# A nanobody against Limosilactobacillus arsenate reductase

Target, arsenate reductase from Limosilactobacillus: MITIYTSHNSNSSRKAKAWLRKYQLPFIEQNVFTAPLSYTAFKEILARTENGTTDIISTRSKAYRQLKPLLDDDLSLRQLYDLIRDYPGLLRRPLIIDERRLQIGYNVDDIRQFLPRKIRRLELIKALRRSAA

Starting binder, a 120-residue nanobody (VHH): QVKLQQSGGGLVQPGGSLRLSCAASESSVRSGLWGWYRQAPGNQRELVATIYSETIKAYADSVKGRFTISRDNAKNTVYLQMNNLEPGDTAVYYCNLGKVRRGKLSSDYWGQGTQVTVSS

Co-folded model of the target and the binder:
């Protein structure tokens, strides 16, 4: 089951959901401002990152700039979660996750990782036919 | 509108201690991020300490181990305990409250400033 963690009125979140619907991929949407992450969900997201917490923190956000002194300190995982729960603007959005995969933000090529293998093969065959024409 | 009233400060000998206080006019503190800043003549305002909770605090390297930030939610007050003061700590100290709306920091409110002078 795919879960997408979003915020209201995010263009990237809108594009990600439209793509999932286009390919008829079932998903659960969770707005992190109205339904905060659980600690379990936070750990599951981190487990799928390449570089840990730095992958999911939005360094361009106002929340980051104001909280940066606390984030530069050596926080425990629980402490970091407590900050993110109260200040979800710290999170990069959307976060798209399933049992094995995570995508941070919307990228039209990278989101294809969530396609079933069968669908990806059909798209490859179509692309090769266009190139050979 | 939040108003911050500072108290404490003054003249002290090196090695001495002072406690600064900053009280907010609004009753809720749990929605805000508190901080203490200082500004010496000719310098930019710099962060001294900030507090989210009693277990989530940060300090400038120059004051670590000597200064302690704390808060009393019942009194809407943040404190800065300054121990083992040095002449380099001489500055005007400002408290700051960043209020949160809908999970975003929306405003900065500043106290009036409190002079701390450590004799050379």

The site is mostly helical. It offers a hydrophobic patch formed by the target's Leu67, Pro69, Leu70 and Leu83, with its Gln66, Gln79, Asp86 and Tyr87 nearby. The starting binder reaches it with all three CDRs and framework Leu47. Numbering is sequential along each chain and follows no antibody scheme.

Every structure and every change in binding here is computed, not measured. Each mutant is built on and compared with the reference, the best design so far. Changes always refer to binder residues.

## 1. Arg101Glu

Arg101, in CDR3, has no steady contact with the target. With glutamate engineered in, the target is predicted to find the binder a tighter partner. Glu101 has no steady contact either, so the contacts do not explain the gain from this charge reversal. The mutant becomes the reference.

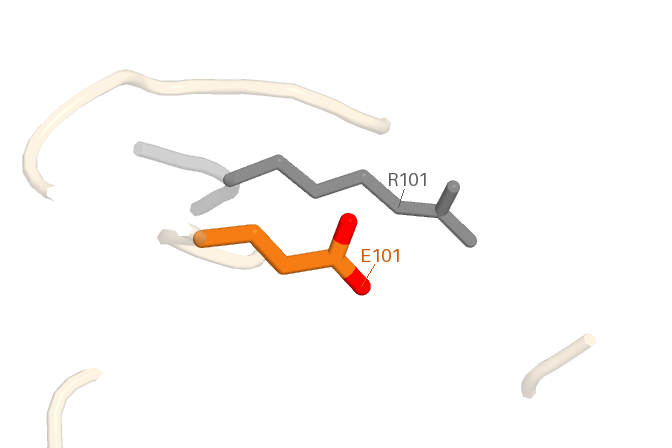
Arg101Glu, with the old side chain gray, the new one orange and no target residue (blue in other close-ups) near enough to draw. Here and below, any dashes link polar atoms that lie close in one sampled model; the text follows the consensus of the predictions, so the two can differ.

## 2. Tyr52Leu

Tyr52, in CDR2, packs against the target's Asp82, Leu83, Asp86 and Tyr87, and hydrogen-bonds to Asp86 and the Asp82 backbone. The leucine mutant is predicted to fall far short of the reference. It cannot be placed reliably on the target, probably because leucine lacks both the broad ring and the hydroxyl. Tyr52 stays.

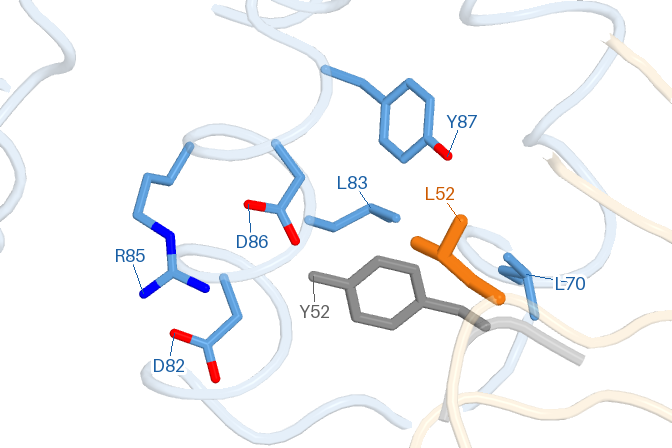
Tyr52Leu with target Asp82, Leu83, Asp86 and Tyr87.

## 3. Ser31Ile

Ser31, in CDR1, makes a backbone hydrogen bond to the target's Tyr87. In the screen, isoleucine is predicted to leave binding about the same. Ile31 only grazes target Asp86 and Tyr87, suggesting that extra hydrophobic bulk finds little to cover here. Ser31 stays.

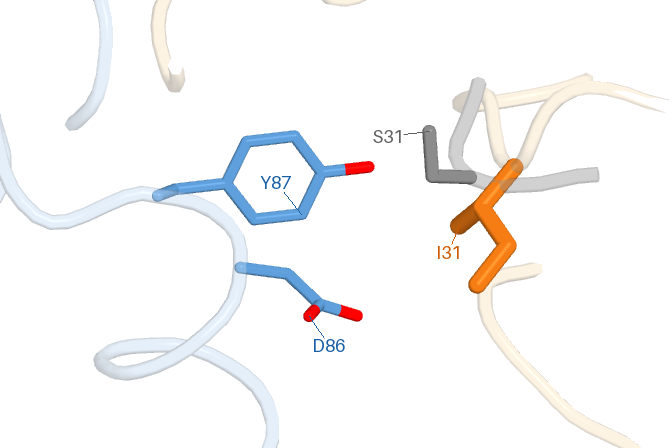
Ser31Ile with target Asp86 and Tyr87.

## 4. Tyr52Gly

This change removes the side chain that lies against target Asp82, Leu83, Asp86 and Tyr87. The target is expected to find the mutant a looser partner. No dependable pose emerges, consistent with losing the ring's packing and hydrogen bonds, though why the penalty is milder than leucine's is unclear. The reference stands.

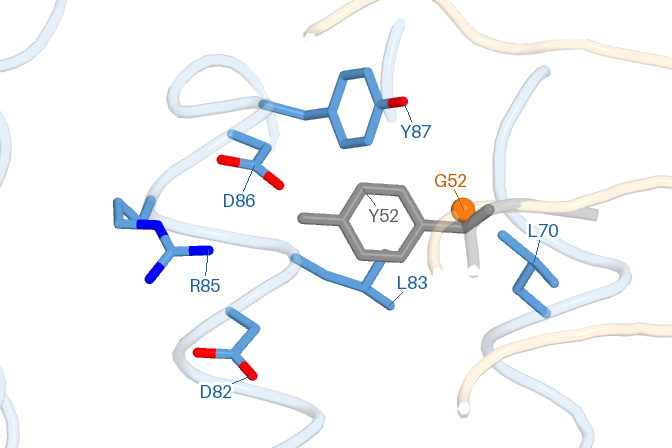
Tyr52Gly with target Asp82, Leu83, Asp86 and Tyr87.

## 5. Tyr52Val

A short, branched side chain replaces the tyrosine bonded to target Asp82 and Asp86. The mutant is predicted to underperform the reference by a wide margin. Its placement is uncertain, and valine probably neither spans the same surface nor satisfies its polar groups. The change is dropped.

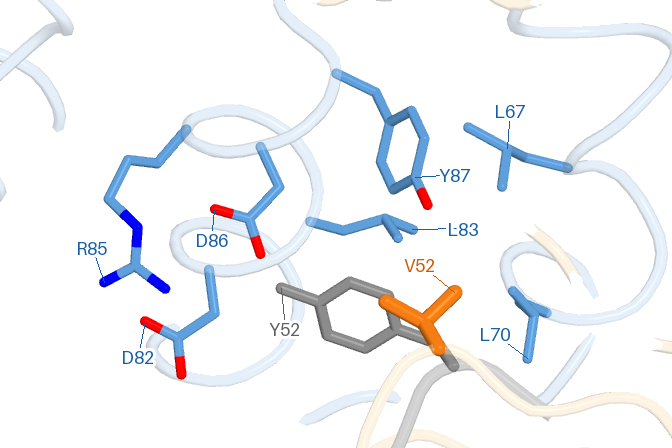
Tyr52Val with target Leu67, Leu70, Asp82, Leu83, Asp86 and Tyr87.

## 6. Leu33Phe

The binder's Leu33, in CDR1, rests against the target's Gln66 and Leu67. Phenylalanine is predicted to weaken binding greatly. No trustworthy complex results, perhaps because a rigid ring needs more room than this helix face leaves. Leu33 stays.

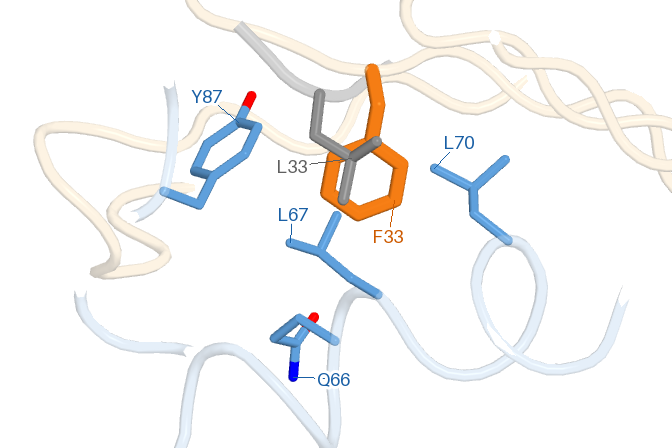
Leu33Phe with target Gln66, Leu67, Leu70 and Tyr87.

## 7. Ile56Trp

Ile56, in CDR2, nestles against the target's Leu70, Gln79 and Leu83. With tryptophan there, the target is expected to find the binder a much looser partner. The mutant has no reliable pose; the indole is hydrophobic but probably too large for the space between the leucines. Ile56 stays.

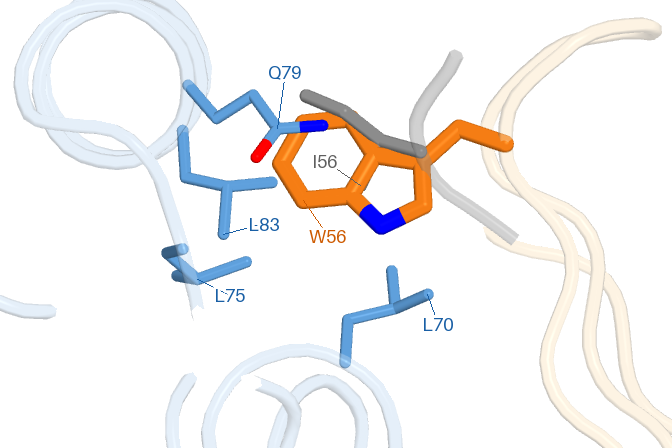
Ile56Trp with target Leu70, Leu75, Gln79 and Leu83.

## 8. Ile56Tyr

Tyrosine replaces the same isoleucine, beside target Leu70, Gln79 and Leu83. The mutant is predicted to trail the reference badly. Again the pose is unresolved, and the two aromatic results suggest a spot suited to a compact aliphatic group. The reference stands.

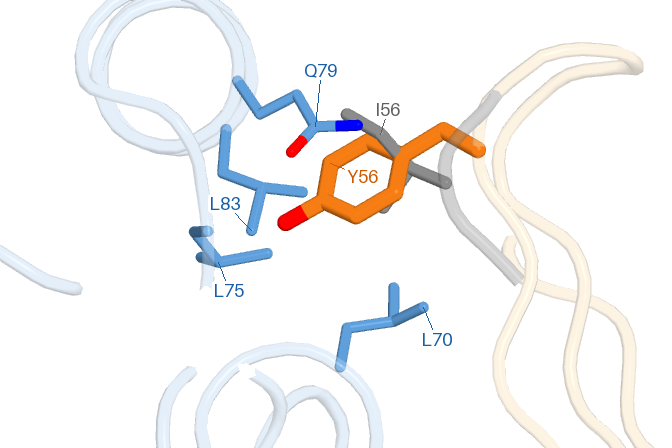
Ile56Tyr with target Leu70, Leu75, Gln79 and Leu83.

## 9. Gly32Arg

Gly32, in CDR1, only brushes the target's Tyr87. In the screen, arginine is predicted to strengthen binding greatly.

Arg32 itself still only brushes Tyr87, but the CDR3 contacts shift. The binder's Lys99 gains a backbone hydrogen bond to target Gln66, and its Glu101 now packs against target Phe33 and Tyr87. Meanwhile, binder Lys104 leaves target Phe33 and binder Leu105 leaves target Gln66. The benefit therefore seems indirect, perhaps because replacing a flexible glycine helps reposition the neighboring loop. The mutant becomes the reference.

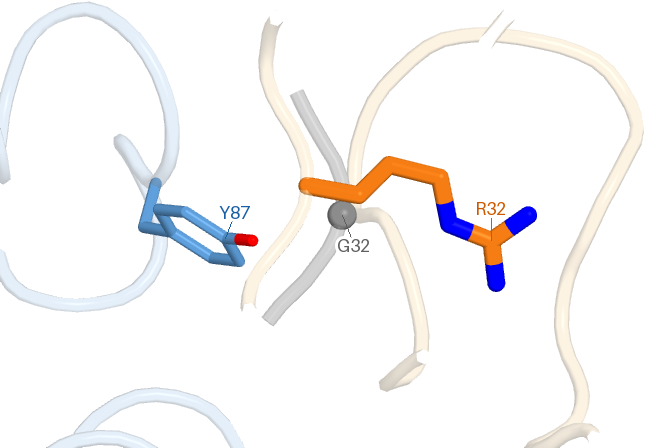
Gly32Arg with target Tyr87.

## 10. Lys99Ile

Lys99, in CDR3, holds a backbone hydrogen bond to the target's Gln66. The target is expected to find the isoleucine mutant a looser partner.

Ile99 makes no lasting contact. The binder's Glu101 loses its packing against target Phe33 and Tyr87 and a hydrogen bond to the Gly89 backbone, while binder Leu105 returns to target Gln66. In this background, CDR3 appears to slip toward its earlier arrangement. The reference keeps Lys99.

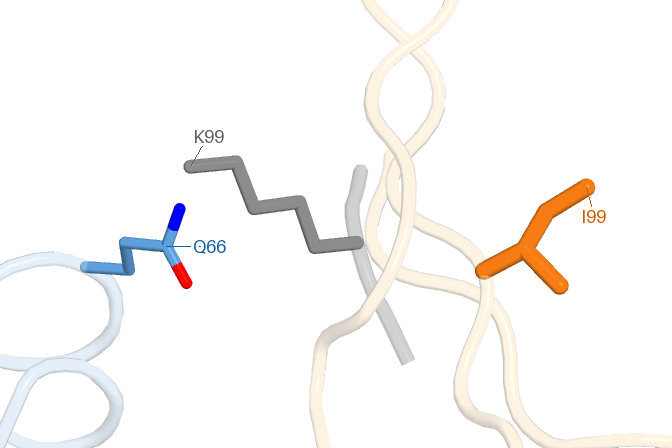
Lys99Ile with target Gln66.

## 11. Tyr52Asn

A small polar amide replaces the tyrosine that covers target Leu83 and Tyr87 and bonds to Asp82 and Asp86. The mutant is predicted to fall far below the reference. It finds no convincing pose, suggesting that hydrogen-bonding ability is insufficient without the ring's reach and surface. Tyr52 stays.

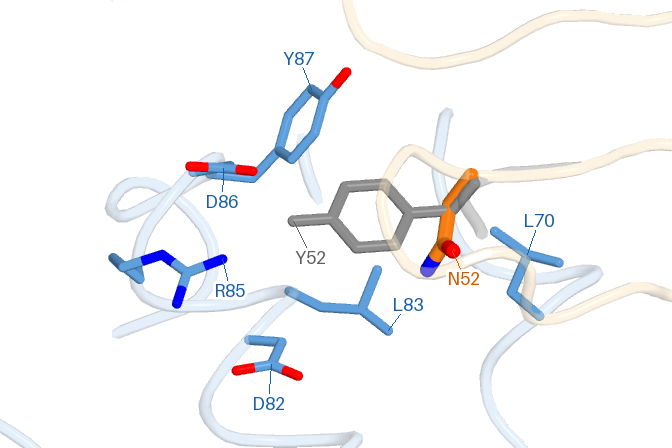
Tyr52Asn laid onto the earlier design's pose, with target Asp82, Leu83, Asp86 and Tyr87.

## 12. Tyr52Glu, Gly98Asp and Glu101Leu

Tyr52 bonds to target Asp82 and Asp86. In CDR3, Gly98 skims target Gln66, while Glu101 packs against target Phe33, Tyr87 and Pro88 and hydrogen-bonds to the Gly89 backbone. Together, the changes are predicted to weaken binding greatly.

The complex cannot be modelled with confidence. Glu52 would put a negative charge near two target aspartates, and leucine has no side-chain hydrogen bond to offer, but the effects cannot be separated. None is kept.

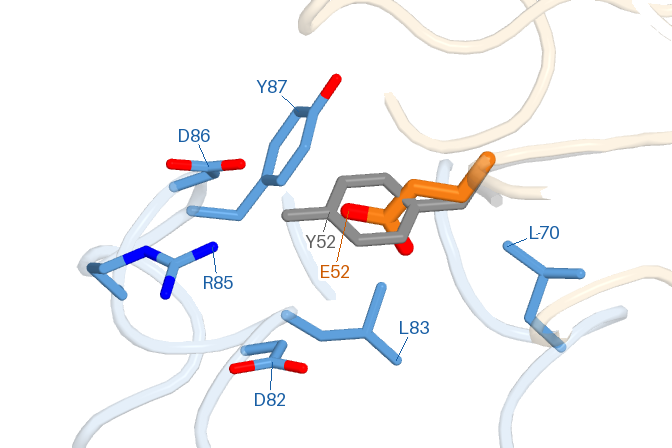
Tyr52Glu laid onto the earlier design's pose, with target Asp82, Leu83, Arg85, Asp86 and Tyr87.

## 13. Arg30Ser, Leu33Val and Lys99Ile

Arg30, in CDR1, has no steady target contact. Leu33 touches target Gln66 and Leu67, and Lys99 makes its backbone bond to Gln66. With all three changes, the target is predicted to find the binder a tighter partner.

Ser30 remains out of steady contact. Val33 packs against target Leu67, Leu70 and Tyr87, with a backbone hydrogen bond to Tyr87. Ile99 packs against target Lys62, Ala63 and Tyr87, with backbone bonds to Gln66 and Tyr87. The binder's Arg102 also gains packing against target Asp86.

Lys99Ile alone was unfavorable, so its value seems to depend on context. The smaller Val33 may let both loops settle around target Tyr87, though no single change can be credited. All three enter the reference.

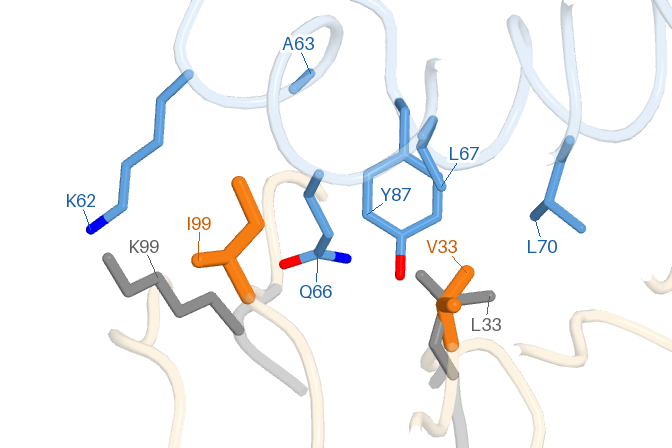
Leu33Val and Lys99Ile with target Lys62, Ala63, Gln66, Leu67, Leu70 and Tyr87.

## 14. Ile99Val

Ile99 contacts target Lys62, Ala63, Gln66 and Tyr87, and valine is just one carbon smaller. The mutant is predicted to underperform the reference severely.

Val99 holds no steady contact. The binder's Val100 takes up packing against target Tyr87, while its Glu101 loses target Phe33, Tyr87 and Gly89. In this background, isoleucine's extra reach probably helps seat the whole loop. Ile99 stays.

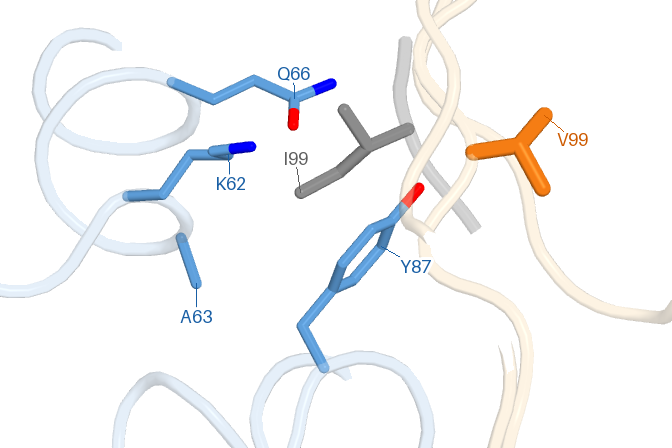
Ile99Val with target Lys62, Ala63, Gln66 and Tyr87.

## 15. Tyr52Leu, Ala58Gly and Arg102Gly

Tyr52 lies against target Asp82, Leu83, Asp86 and Tyr87, and Ala58, in CDR2, against target Pro69 and Leu70. Arg102, in CDR3, packs against target Pro36, Asp86 and Pro88 and hydrogen-bonds to the Arg85 backbone. The combination is predicted to weaken binding greatly.

No reliable pose remains. Tyr52Leu alone already carried a large predicted penalty, so this says little about the two glycines. The reference stands.

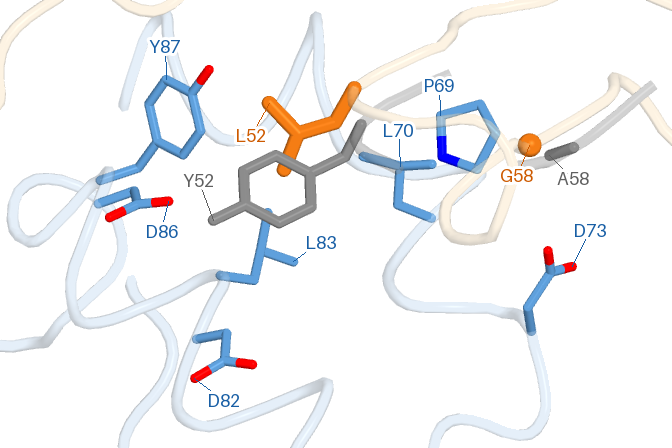
Tyr52Leu and Ala58Gly with target Pro69, Leu70, Asp82, Leu83, Asp86 and Tyr87.

## 16. Ile56Pro

Proline replaces the isoleucine set against target Leu70, Gln79 and Leu83. The target is expected to find this mutant a far looser partner.

Pro56 has no lasting contact. The binder also loses the backbone bond from Thr55 to target Gln79, Ile99's packing against target Tyr87 and Arg102's bond to target Arg85. Proline's short reach and constrained backbone may unseat CDR2 and shift the whole binder. Ile56 stays.

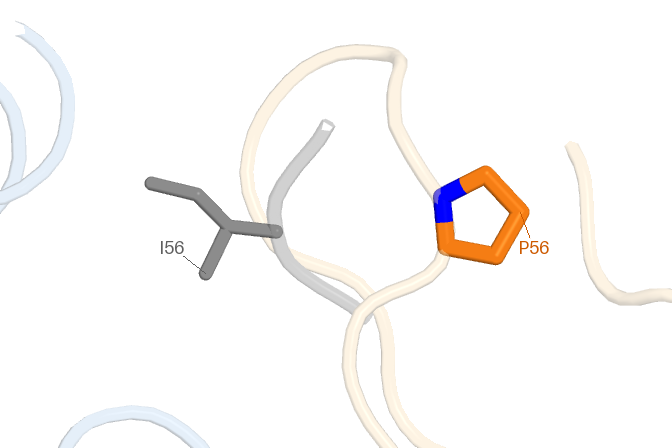
Ile56Pro, with the old binder laid onto the new pose and no target residue near enough to draw.

## 17. Val33Ile, Ala58Pro and Glu101Leu

Val33 meets target Leu67, Leu70 and Tyr87; Ala58 meets target Pro69 and Leu70; and Glu101 meets target Phe33, Tyr87 and Gly89. The triple mutant is predicted to fall well short of the reference.

Its placement is too uncertain to read contacts from. Crowding at 33, backbone strain at 58 and a lost hydrogen bond at 101 are all plausible, and none is isolated. All three are dropped.

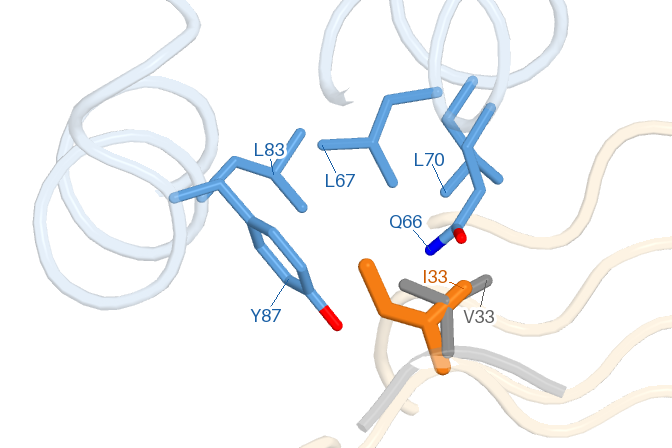
Val33Ile laid onto the earlier design's pose, with target Gln66, Leu67, Leu70, Leu83 and Tyr87.

## 18. Thr55Gln

Thr55, in CDR2, makes a backbone hydrogen bond to the target's Gln79. In the screen, glutamine is predicted to weaken binding. Gln55 only grazes that residue, and the binder's Arg102 loses its packing against target Asp86. Compact, branched threonine may better hold the backbone in bonding position. Thr55 stays.

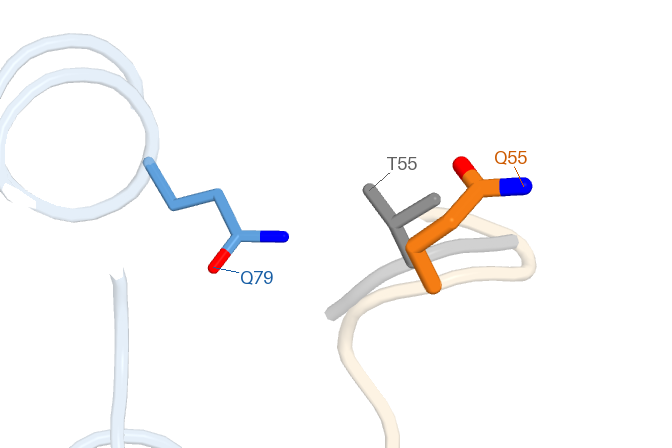
Thr55Gln with target Gln79.

## The final design and the target's preferences

The best design is mutant 13, carrying Arg30Ser, Gly32Arg, Leu33Val, Lys99Ile and Arg101Glu. It is predicted to bind far better than the starting nanobody, with a confidently modelled interface.

Final sequence: QVKLQQSGGGLVQPGGSLRLSCAASESSVSSRVWGWYRQAPGNQRELVATIYSETIKAYADSVKGRFTISRDNAKNTVYLQMNNLEPGDTAVYYCNLGIVERGKLSSDYWGQGTQVTVSS

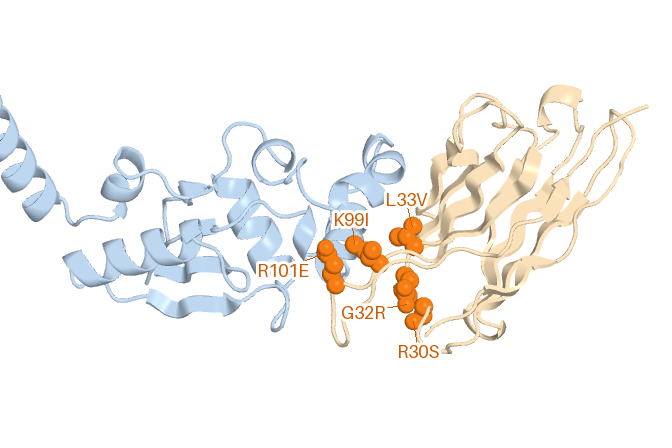
The whole final complex, with the target pale blue, the binder pale orange and side chains that differ from the start as orange spheres.

The predictions favor a CDR2 with tyrosine at 52, combining ring packing with hydrogen bonds to target Asp82 and Asp86, isoleucine at 56 against target Leu70 and Leu83, and threonine at 55. The binder's Leu47, Thr50 and Ala58 cover target Pro69 and Leu70, though none is tested alone.

Around target Tyr87, they favor compact Val33 and longer Ile99, adopted together with Ser30, and arginine over glycine at 32, apparently for its effect on loop arrangement. In CDR3, Glu101 and Arg102 supply long polar side chains that pack against the target and hydrogen-bond to its backbone at Gly89 and Arg85.

The predictions argue against every tested replacement of Tyr52, aromatic rings at 33 or 56, proline at 56, glutamine at 55 and shortening Ile99. Extra hydrophobic bulk at 31 brings no predicted gain. Even small changes call for a check of the neighboring contacts, since several of the largest predicted effects accompany shifts elsewhere in the interface.